Fitting a nanobody to a DUF4352 protein

A protein surface that mixes exposed aromatic rings with charged side chains makes competing demands. A binder has to cover the rings closely without cutting the charges off from water, unless it can offer them a partner instead. That was the problem posed by this site on a DUF4352 domain-containing protein from Peribacillus.

The target sequence: MNETLNVGLIEVNIKEMKVMHATPDYSMIDFFHGYTHDEDFDIVKVNVEIKNNSDKKIKFSPVAFLETDRGEHLTWEDEIYLEELTGEIEGNSSKSGNIGFILNDGNIKGISVMSSDAVNDEGKVLAKGKSAEVAF

The starting nanobody: QVQLVESGGGLVQAGGSLRLSCAASGSISDYFATGWYRQAPGKQRELVAAIYSTDYIKYADSVKGRFTLSRDNAKNTVYLQMNSLKPEDTAVYYCNVKNFAAYWGQGTQVTVSS

This is the structural model for those sequences.
Amino acid sequence: MNETLNVGLIEVNIKEMKVMHATPDYSMIDFFHGYTHDEDFDIVKVNVEIKNNSDKKIKFSPVAFLETDRGEHLTWEDEIYLEELTGEIEGNSSKSGNIGFILNDGNIKGISVMSSDAVNDEGKVLAKGKSAEVAF
Amino acid sequence: QVQLVESGGGLVQAGGSLRLSCAASGSISDYFATGWYRQAPGKQRELVAAIYSTDYIKYADSVKGRFTLSRDNAKNTVYLQMNSLKPEDTAVYYCNVKNFAAYWGQGTQVTVSS
């Protein structure tokens, strides 16, 4: 699916959402122990592309809040650090990749996601964040 | 840069109550999260309670049912009502607002005697 959000001059394209059951192998076990003590667990993964159509550096998170239809509330502070999508994005540039979250209840049929506000280097809010509902 | 000023800390007997206040110099409704952390001597700073821009409120398990976080956006103030205080609640309590950077108050001491 494709869902496009415009947060001022930041364009976010939500390309895919997947719920996956993970059982980390030996090489990944230490990474996930920073997030969960369970031997296996569910992950929601959101594939996004972010474009900064301004000529200025902007601070932004494409998924600052995620709420599941099972009542779970997650924020970018809960994300599994897979790629550097939250933070600074240079003027006239883009980033793409995956944002992941461990779920307590992976039996979900959809999520509500909300981006952060777009913020300049001085902390000024340039545009308010936007939300989308994404179904499987 | 926002400035945060905590008040309401002090010495209280176990089972007592305190109300902490945090006055912000600017709008707190523009922040991703606003809340309280605490740090006891020799321990890491830990979340006590936070309210997010979505109005969702998260509490540490150790304080659920005893502490209540509230926010007054018109006064740019966040409150922590602390009831049924225990000696293990003794800590410096820090007000915090977060966006891509976190901003902290200087802290207010809460001491709960048995």

Residues are numbered sequentially along each chain, not by an antibody scheme. Each step edited the best design so far, called the parent. All structures and outcomes here were predicted rather than measured, and real binding may differ.

Step 1. The edits Tyr52Gly, Thr54Val and Phe100Leu came together. In the binder's CDR2 loop, Tyr52 touched target Phe65 and Thr75, and Thr54 also met Phe65. In CDR3, Phe100 lay against target Lys59, Phe60, Ser61, Trp76, Ser116 and Val119. The edited binder was predicted to fall far short of the parent and could not be placed reliably. Losing two aromatic rings was a plausible cause, though no single edit could be blamed.

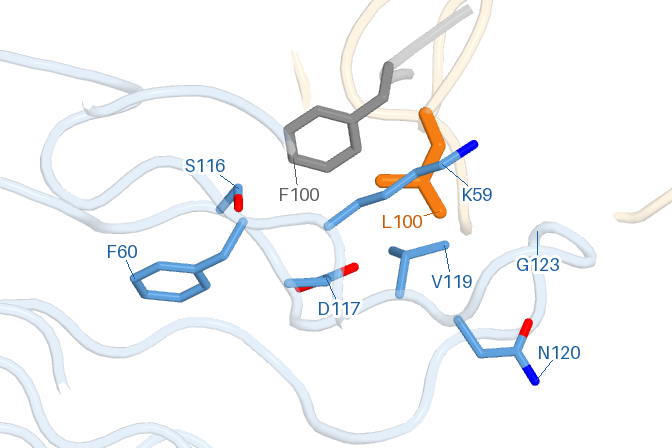
Phe100Leu is laid onto the parent's pose near target Lys59, Phe60 and Val119, with the old side chain gray, the new one orange and target residues blue. Dashes in these pictures mark polar contacts in a single prediction; only those that persist from model to model count as bonds in the text.

Step 2. Phe100Tyr added a hydroxyl to the ring nestled among target Phe60, Trp76 and Val119. In the model, this greatly weakened binding. No dependable pose emerged, perhaps because the spot had neither room nor a hydrogen-bonding partner for the hydroxyl.

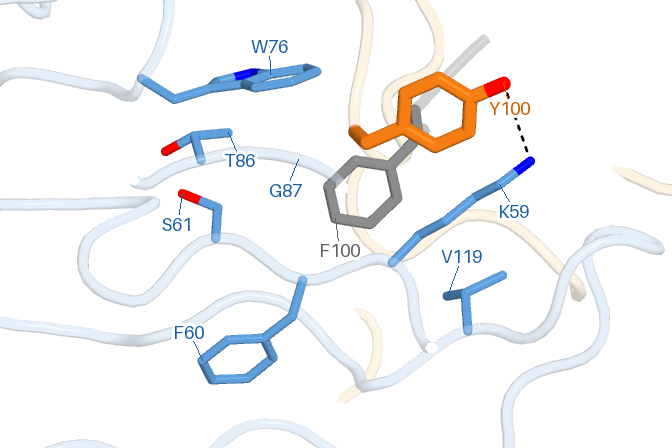
Phe100Tyr is shown with target Lys59, Phe60, Ser61, Trp76 and Val119.

Step 3. Asp30Met, Tyr56Thr and Asn99Gln changed a residue in each CDR. Asp30 had rested on target Val125 and Tyr56 on target His73, while Asn99 grazed target Trp76 and Val119. The computed result was much weaker binding. The binder's position became uncertain, so there were no contacts to explain the loss.

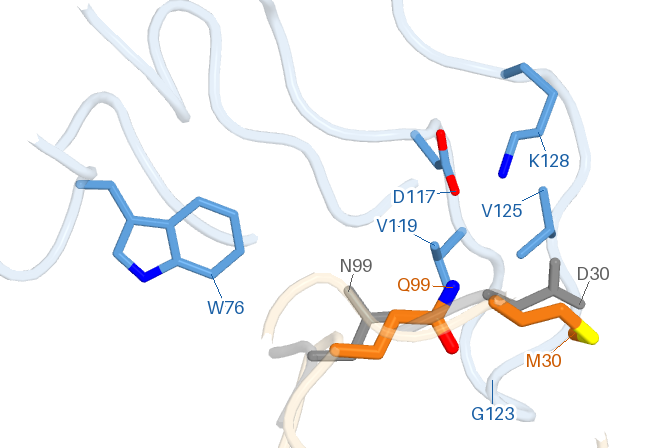
Asp30Met and Asn99Gln are overlaid on the parent's pose beside target Trp76, Val119 and Val125.

Step 4. Phe32Met replaced a CDR1 ring that touched target Phe65, Thr75, Trp76 and Glu77. There was reason to expect stronger binding, and this design became the parent. Met32 settled against target Trp76 and Ser116, while binder Phe100 let go of Trp76. A flexible, unbranched side chain probably fitted beside the target's tryptophan more easily than a rigid ring.

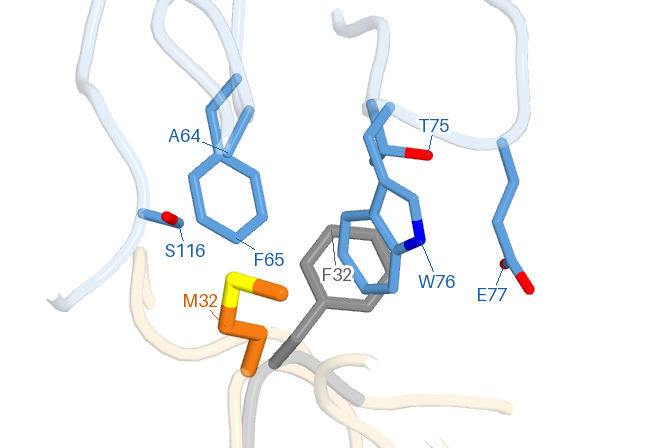
Phe32Met is shown among target Phe65, Thr75, Trp76, Glu77 and Ser116.

Step 5. Asp30Lys reversed a charge next to target Val125, and Ser53Tyr enlarged a residue that only brushed target Phe65. Judged against the parent, the predicted effect was a large reduction in binding. Lys30 found no stable contact, although Tyr53 reached target Phe65 and Met114, and binder Lys58 formed a salt bridge with target Asp78. Either the reversed charge or the added bulk may have outweighed those gains.

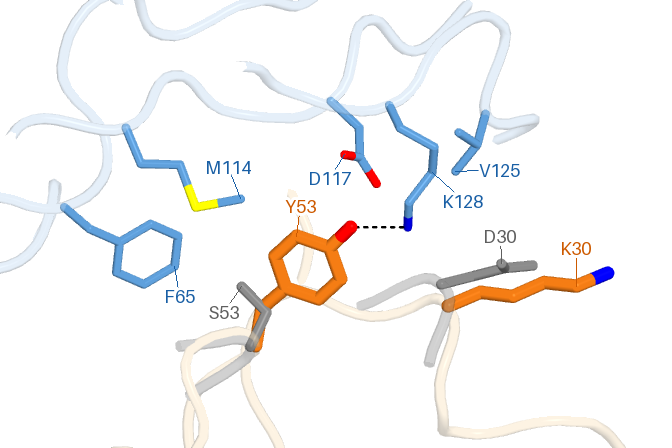
Ser53Tyr and Asp30Lys appear with target Phe65, Met114, Val125 and Lys128.

Step 6. Next came Thr54Met, Tyr56Ser and Lys98Leu. Thr54 had touched target Phe65 and Met114, Tyr56 had met target His73, and Lys98 had made a salt bridge with target Glu77. This binder was predicted to underperform the parent badly, and it had no trustworthy pose. Leucine could not pair with the glutamate's charge, which may have contributed, but the other edits clouded that reading.

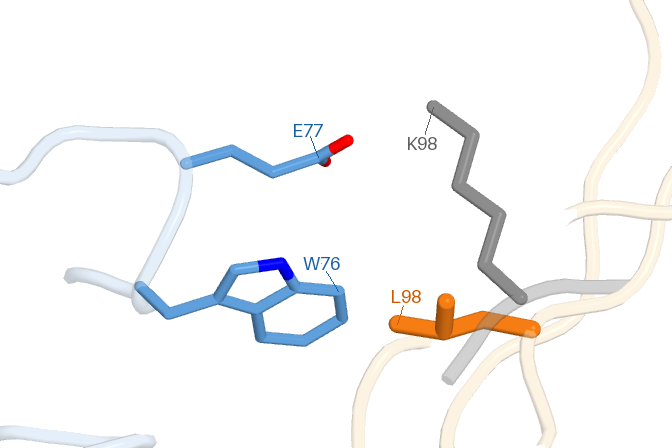
Lys98Leu is superimposed on the parent's pose next to target Trp76 and Glu77.

Step 7. Tyr52Leu removed the ring lying on target Phe65 and Thr75. The edit sharply weakened modelled binding. Yet Leu52 kept both neighbours, binder Ala33 met target Trp76, and binder Tyr37 and Lys58 gained hydrogen bonds to target Glu77 and the His73 backbone, respectively. These contacts did not explain the loss, though a flat ring may have covered this surface better than a branched chain.

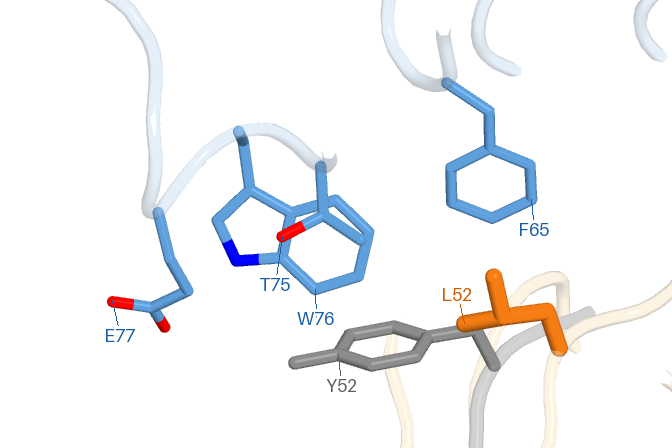
Tyr52Leu is shown beside target Phe65, Thr75, Trp76 and Glu77.

Step 8. Lys58Arg and Ala101Gly altered residues that had no lasting hold on the target. Tighter binding was computed, and both edits were carried forward. Arg58 made a hydrogen bond to the backbone of target His73 and a salt bridge with target Asp78, while Gly101 stayed unengaged. Arginine's broad guanidinium group can serve several partners at once, a plausible explanation that this step alone could not isolate.

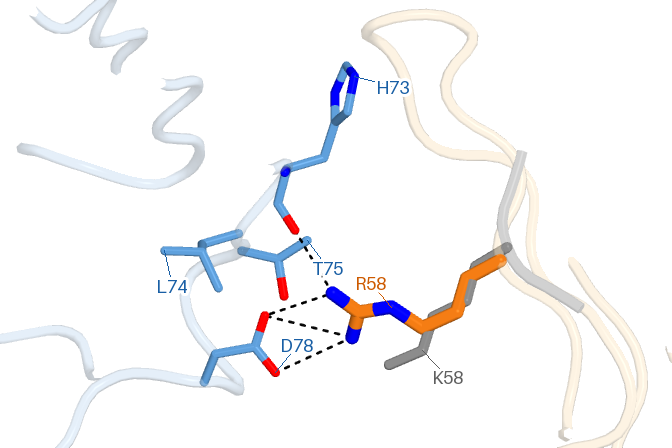
Lys58Arg is shown with target His73, Leu74, Thr75 and Asp78.

Step 9. Met32Phe and Arg58Lys restored starting residues, alongside Lys98Gly. Met32 had touched target Trp76 and Ser116, Arg58 had held target His73 and Asp78, and Lys98 had paired with target Glu77. The model gave reason to expect far weaker binding. The pose shifted, bringing Phe32 against target Ala64, Phe65, Met114 and Ser116, with a backbone hydrogen bond to Asp117. Lys58 engaged target Thr75 and Asp78, but Gly98 held nothing. The fresh contacts apparently did not make up for the combined losses.

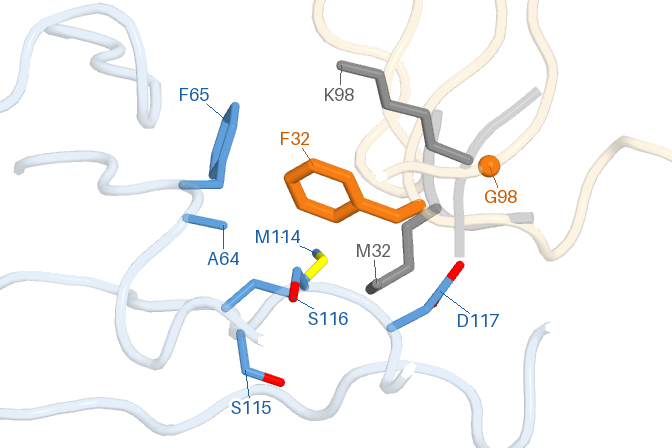
Met32Phe and Lys98Gly are shown with the parent laid onto the new pose, near target Phe65, Met114, Ser116 and Asp117.

Step 10. Asp30Glu, Ala33Val and Tyr52Met were combined. Asp30 had skimmed target Asp117 and Val125, Ala33 had grazed target Trp76, and Tyr52 had covered target Phe65, Thr75 and Trp76. The predicted effect was a steep drop in binding from the parent, with no reliable placement. This was consistent with a need for the ring at binder position 52, although the other edits could also have hurt.

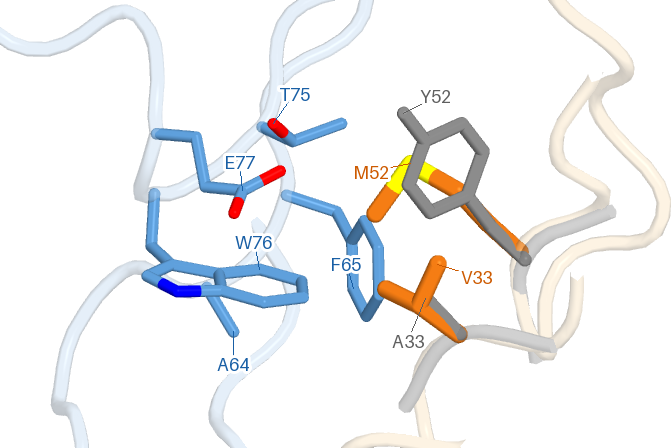
Tyr52Met and Ala33Val are overlaid on the parent's pose by target Phe65, Thr75 and Trp76.

Step 11. Ala33Ser put a hydroxyl on a residue at the fringe of target Trp76. The resulting binder roughly matched the parent in predicted binding, and the edit was not kept. Ser33 still only brushed that tryptophan, while binder Lys98 added close packing against target Glu77. Either small side chain seemed acceptable here.

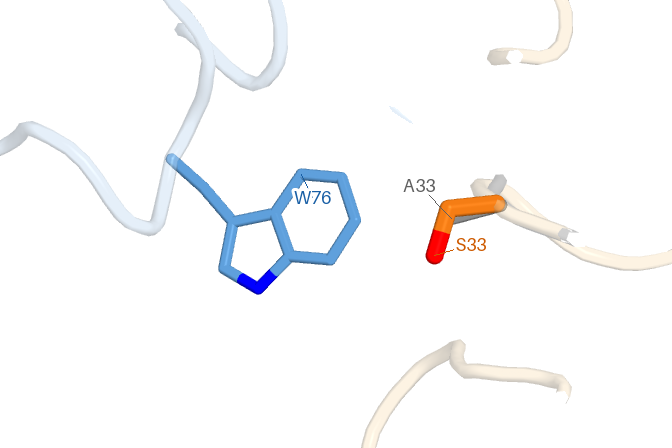
Ala33Ser is shown next to target Trp76.

Step 12. Met32Phe, now alone, replaced the methionine touching target Trp76 and Ser116. It greatly weakened predicted binding. The binder shifted, and Phe32 met target Phe65, Trp76 and Glu77. Target Trp76 also regained binder Phe100 but lost binder Tyr52, suggesting that the ring disturbed the packing around it.

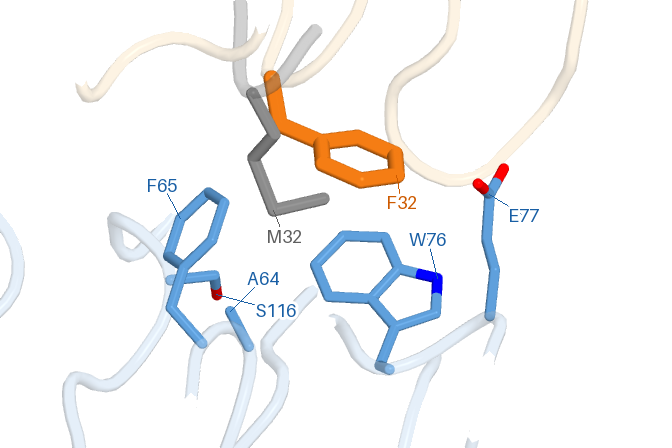
Met32Phe appears among target Phe65, Trp76, Glu77 and Ser116.

Step 13. Arg58Lys shortened the side chain that linked the target's His73 backbone and Asp78. Binding was computed to be weaker. Lys58 held neither partner steadily, and binder Tyr52 slipped off target Trp76. Because binder Gly101 remained, this isolated a benefit from arginine and suggested that positive charge alone was not enough.

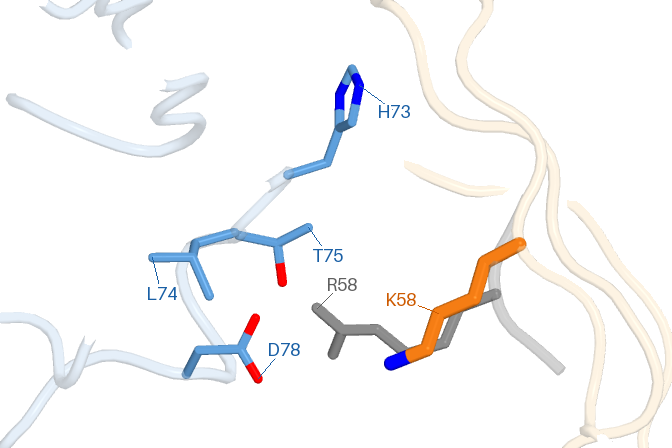
Arg58Lys is shown near target His73, Thr75 and Asp78.

Step 14. Met32Tyr placed a phenol ring where methionine met target Trp76 and Ser116. Binding was expected to be much weaker as a result. Tyr32 touched target Phe65 and Trp76, binder Phe100 gained target Trp76 and Gly87, and binder Tyr52 again lost Trp76. The resemblance to phenylalanine pointed to the ring itself as the likely problem.

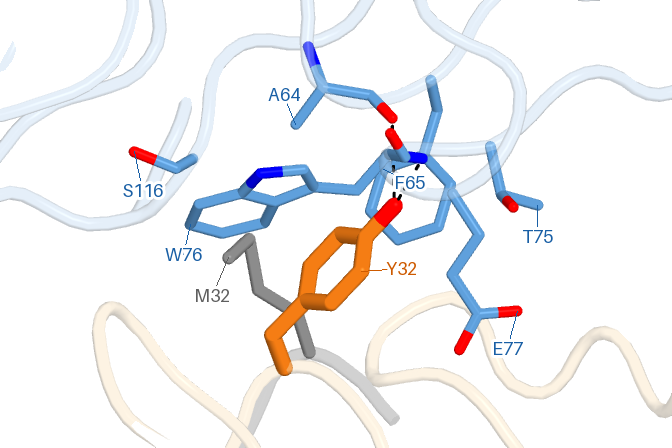
Met32Tyr is shown with target Phe65, Trp76, Glu77 and Ser116.

Step 15. Ala33Ser returned with Tyr56Trp and Ile57Thr. Ala33 had grazed target Trp76, Tyr56 had leaned on target His73, and Ile57 had no consistent contact. Against the parent, the predicted effect on binding was an improvement, and all three edits were kept. Trp56 spread across target Phe65, Leu66, Glu67 and His73, while Ser33 stayed marginal and Thr57 unengaged. The larger indole ring offered a plausible explanation, but it was never tested alone.

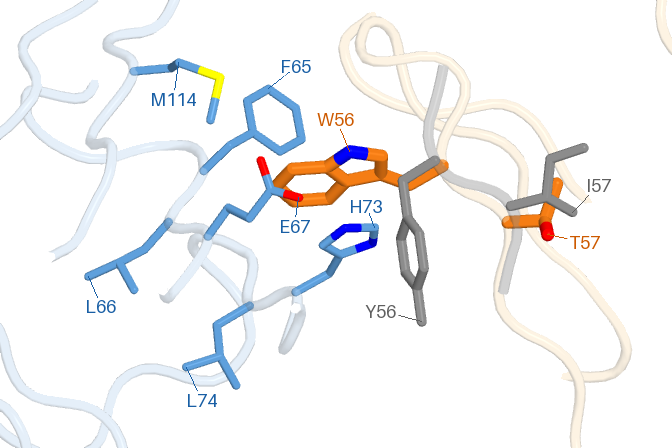
Tyr56Trp and Ile57Thr are shown beside target Phe65, Leu66, Glu67 and His73.

The design from step 15 was the best overall, with a confidently modelled interface and far better predicted binding than the start. It carried Phe32Met, Ala33Ser, Tyr56Trp, Ile57Thr, Lys58Arg and Ala101Gly.

The final sequence: QVQLVESGGGLVQAGGSLRLSCAASGSISDYMSTGWYRQAPGKQRELVAAIYSTDWTRYADSVKGRFTLSRDNAKNTVYLQMNSLKPEDTAVYYCNVKNFGAYWGQGTQVTVSS

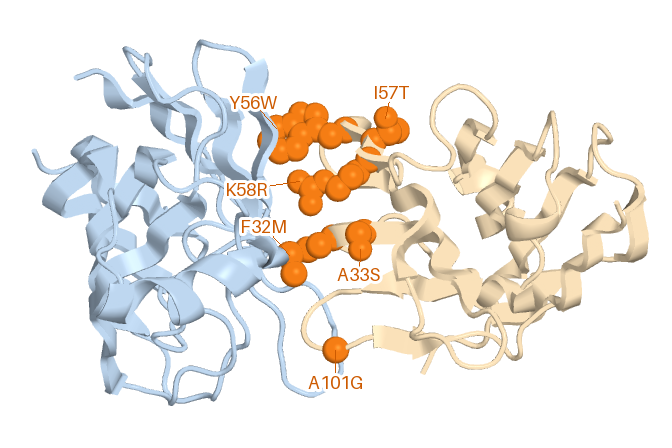
The final complex shows the target in pale blue and the binder in pale orange, with side chains that differ from the start as orange spheres.

The predictions favored aromatic cover at particular places: binder Tyr52 over target Phe65, Thr75 and Trp76, and binder Phe100 against the target loops bearing Phe60, Thr86 and Val119. The best design also laid Trp56 across target Phe65 and His73, with Thr54 and Asp30 supplying smaller contacts. At binder position 32, beside target Trp76, flexible methionine was preferred. The target's acids were met by positive side chains, with binder Lys98 pairing with Glu77 and binder Arg58 reaching both Asp78 and the His73 backbone.

In the binder, the predictions argued against phenylalanine or tyrosine at 32, leucine at 52, lysine at 58 and tyrosine at 100. Replacing Asp30 or Lys98, or shrinking residue 56, also accompanied large predicted losses, but only alongside other edits, so those cautions were less certain.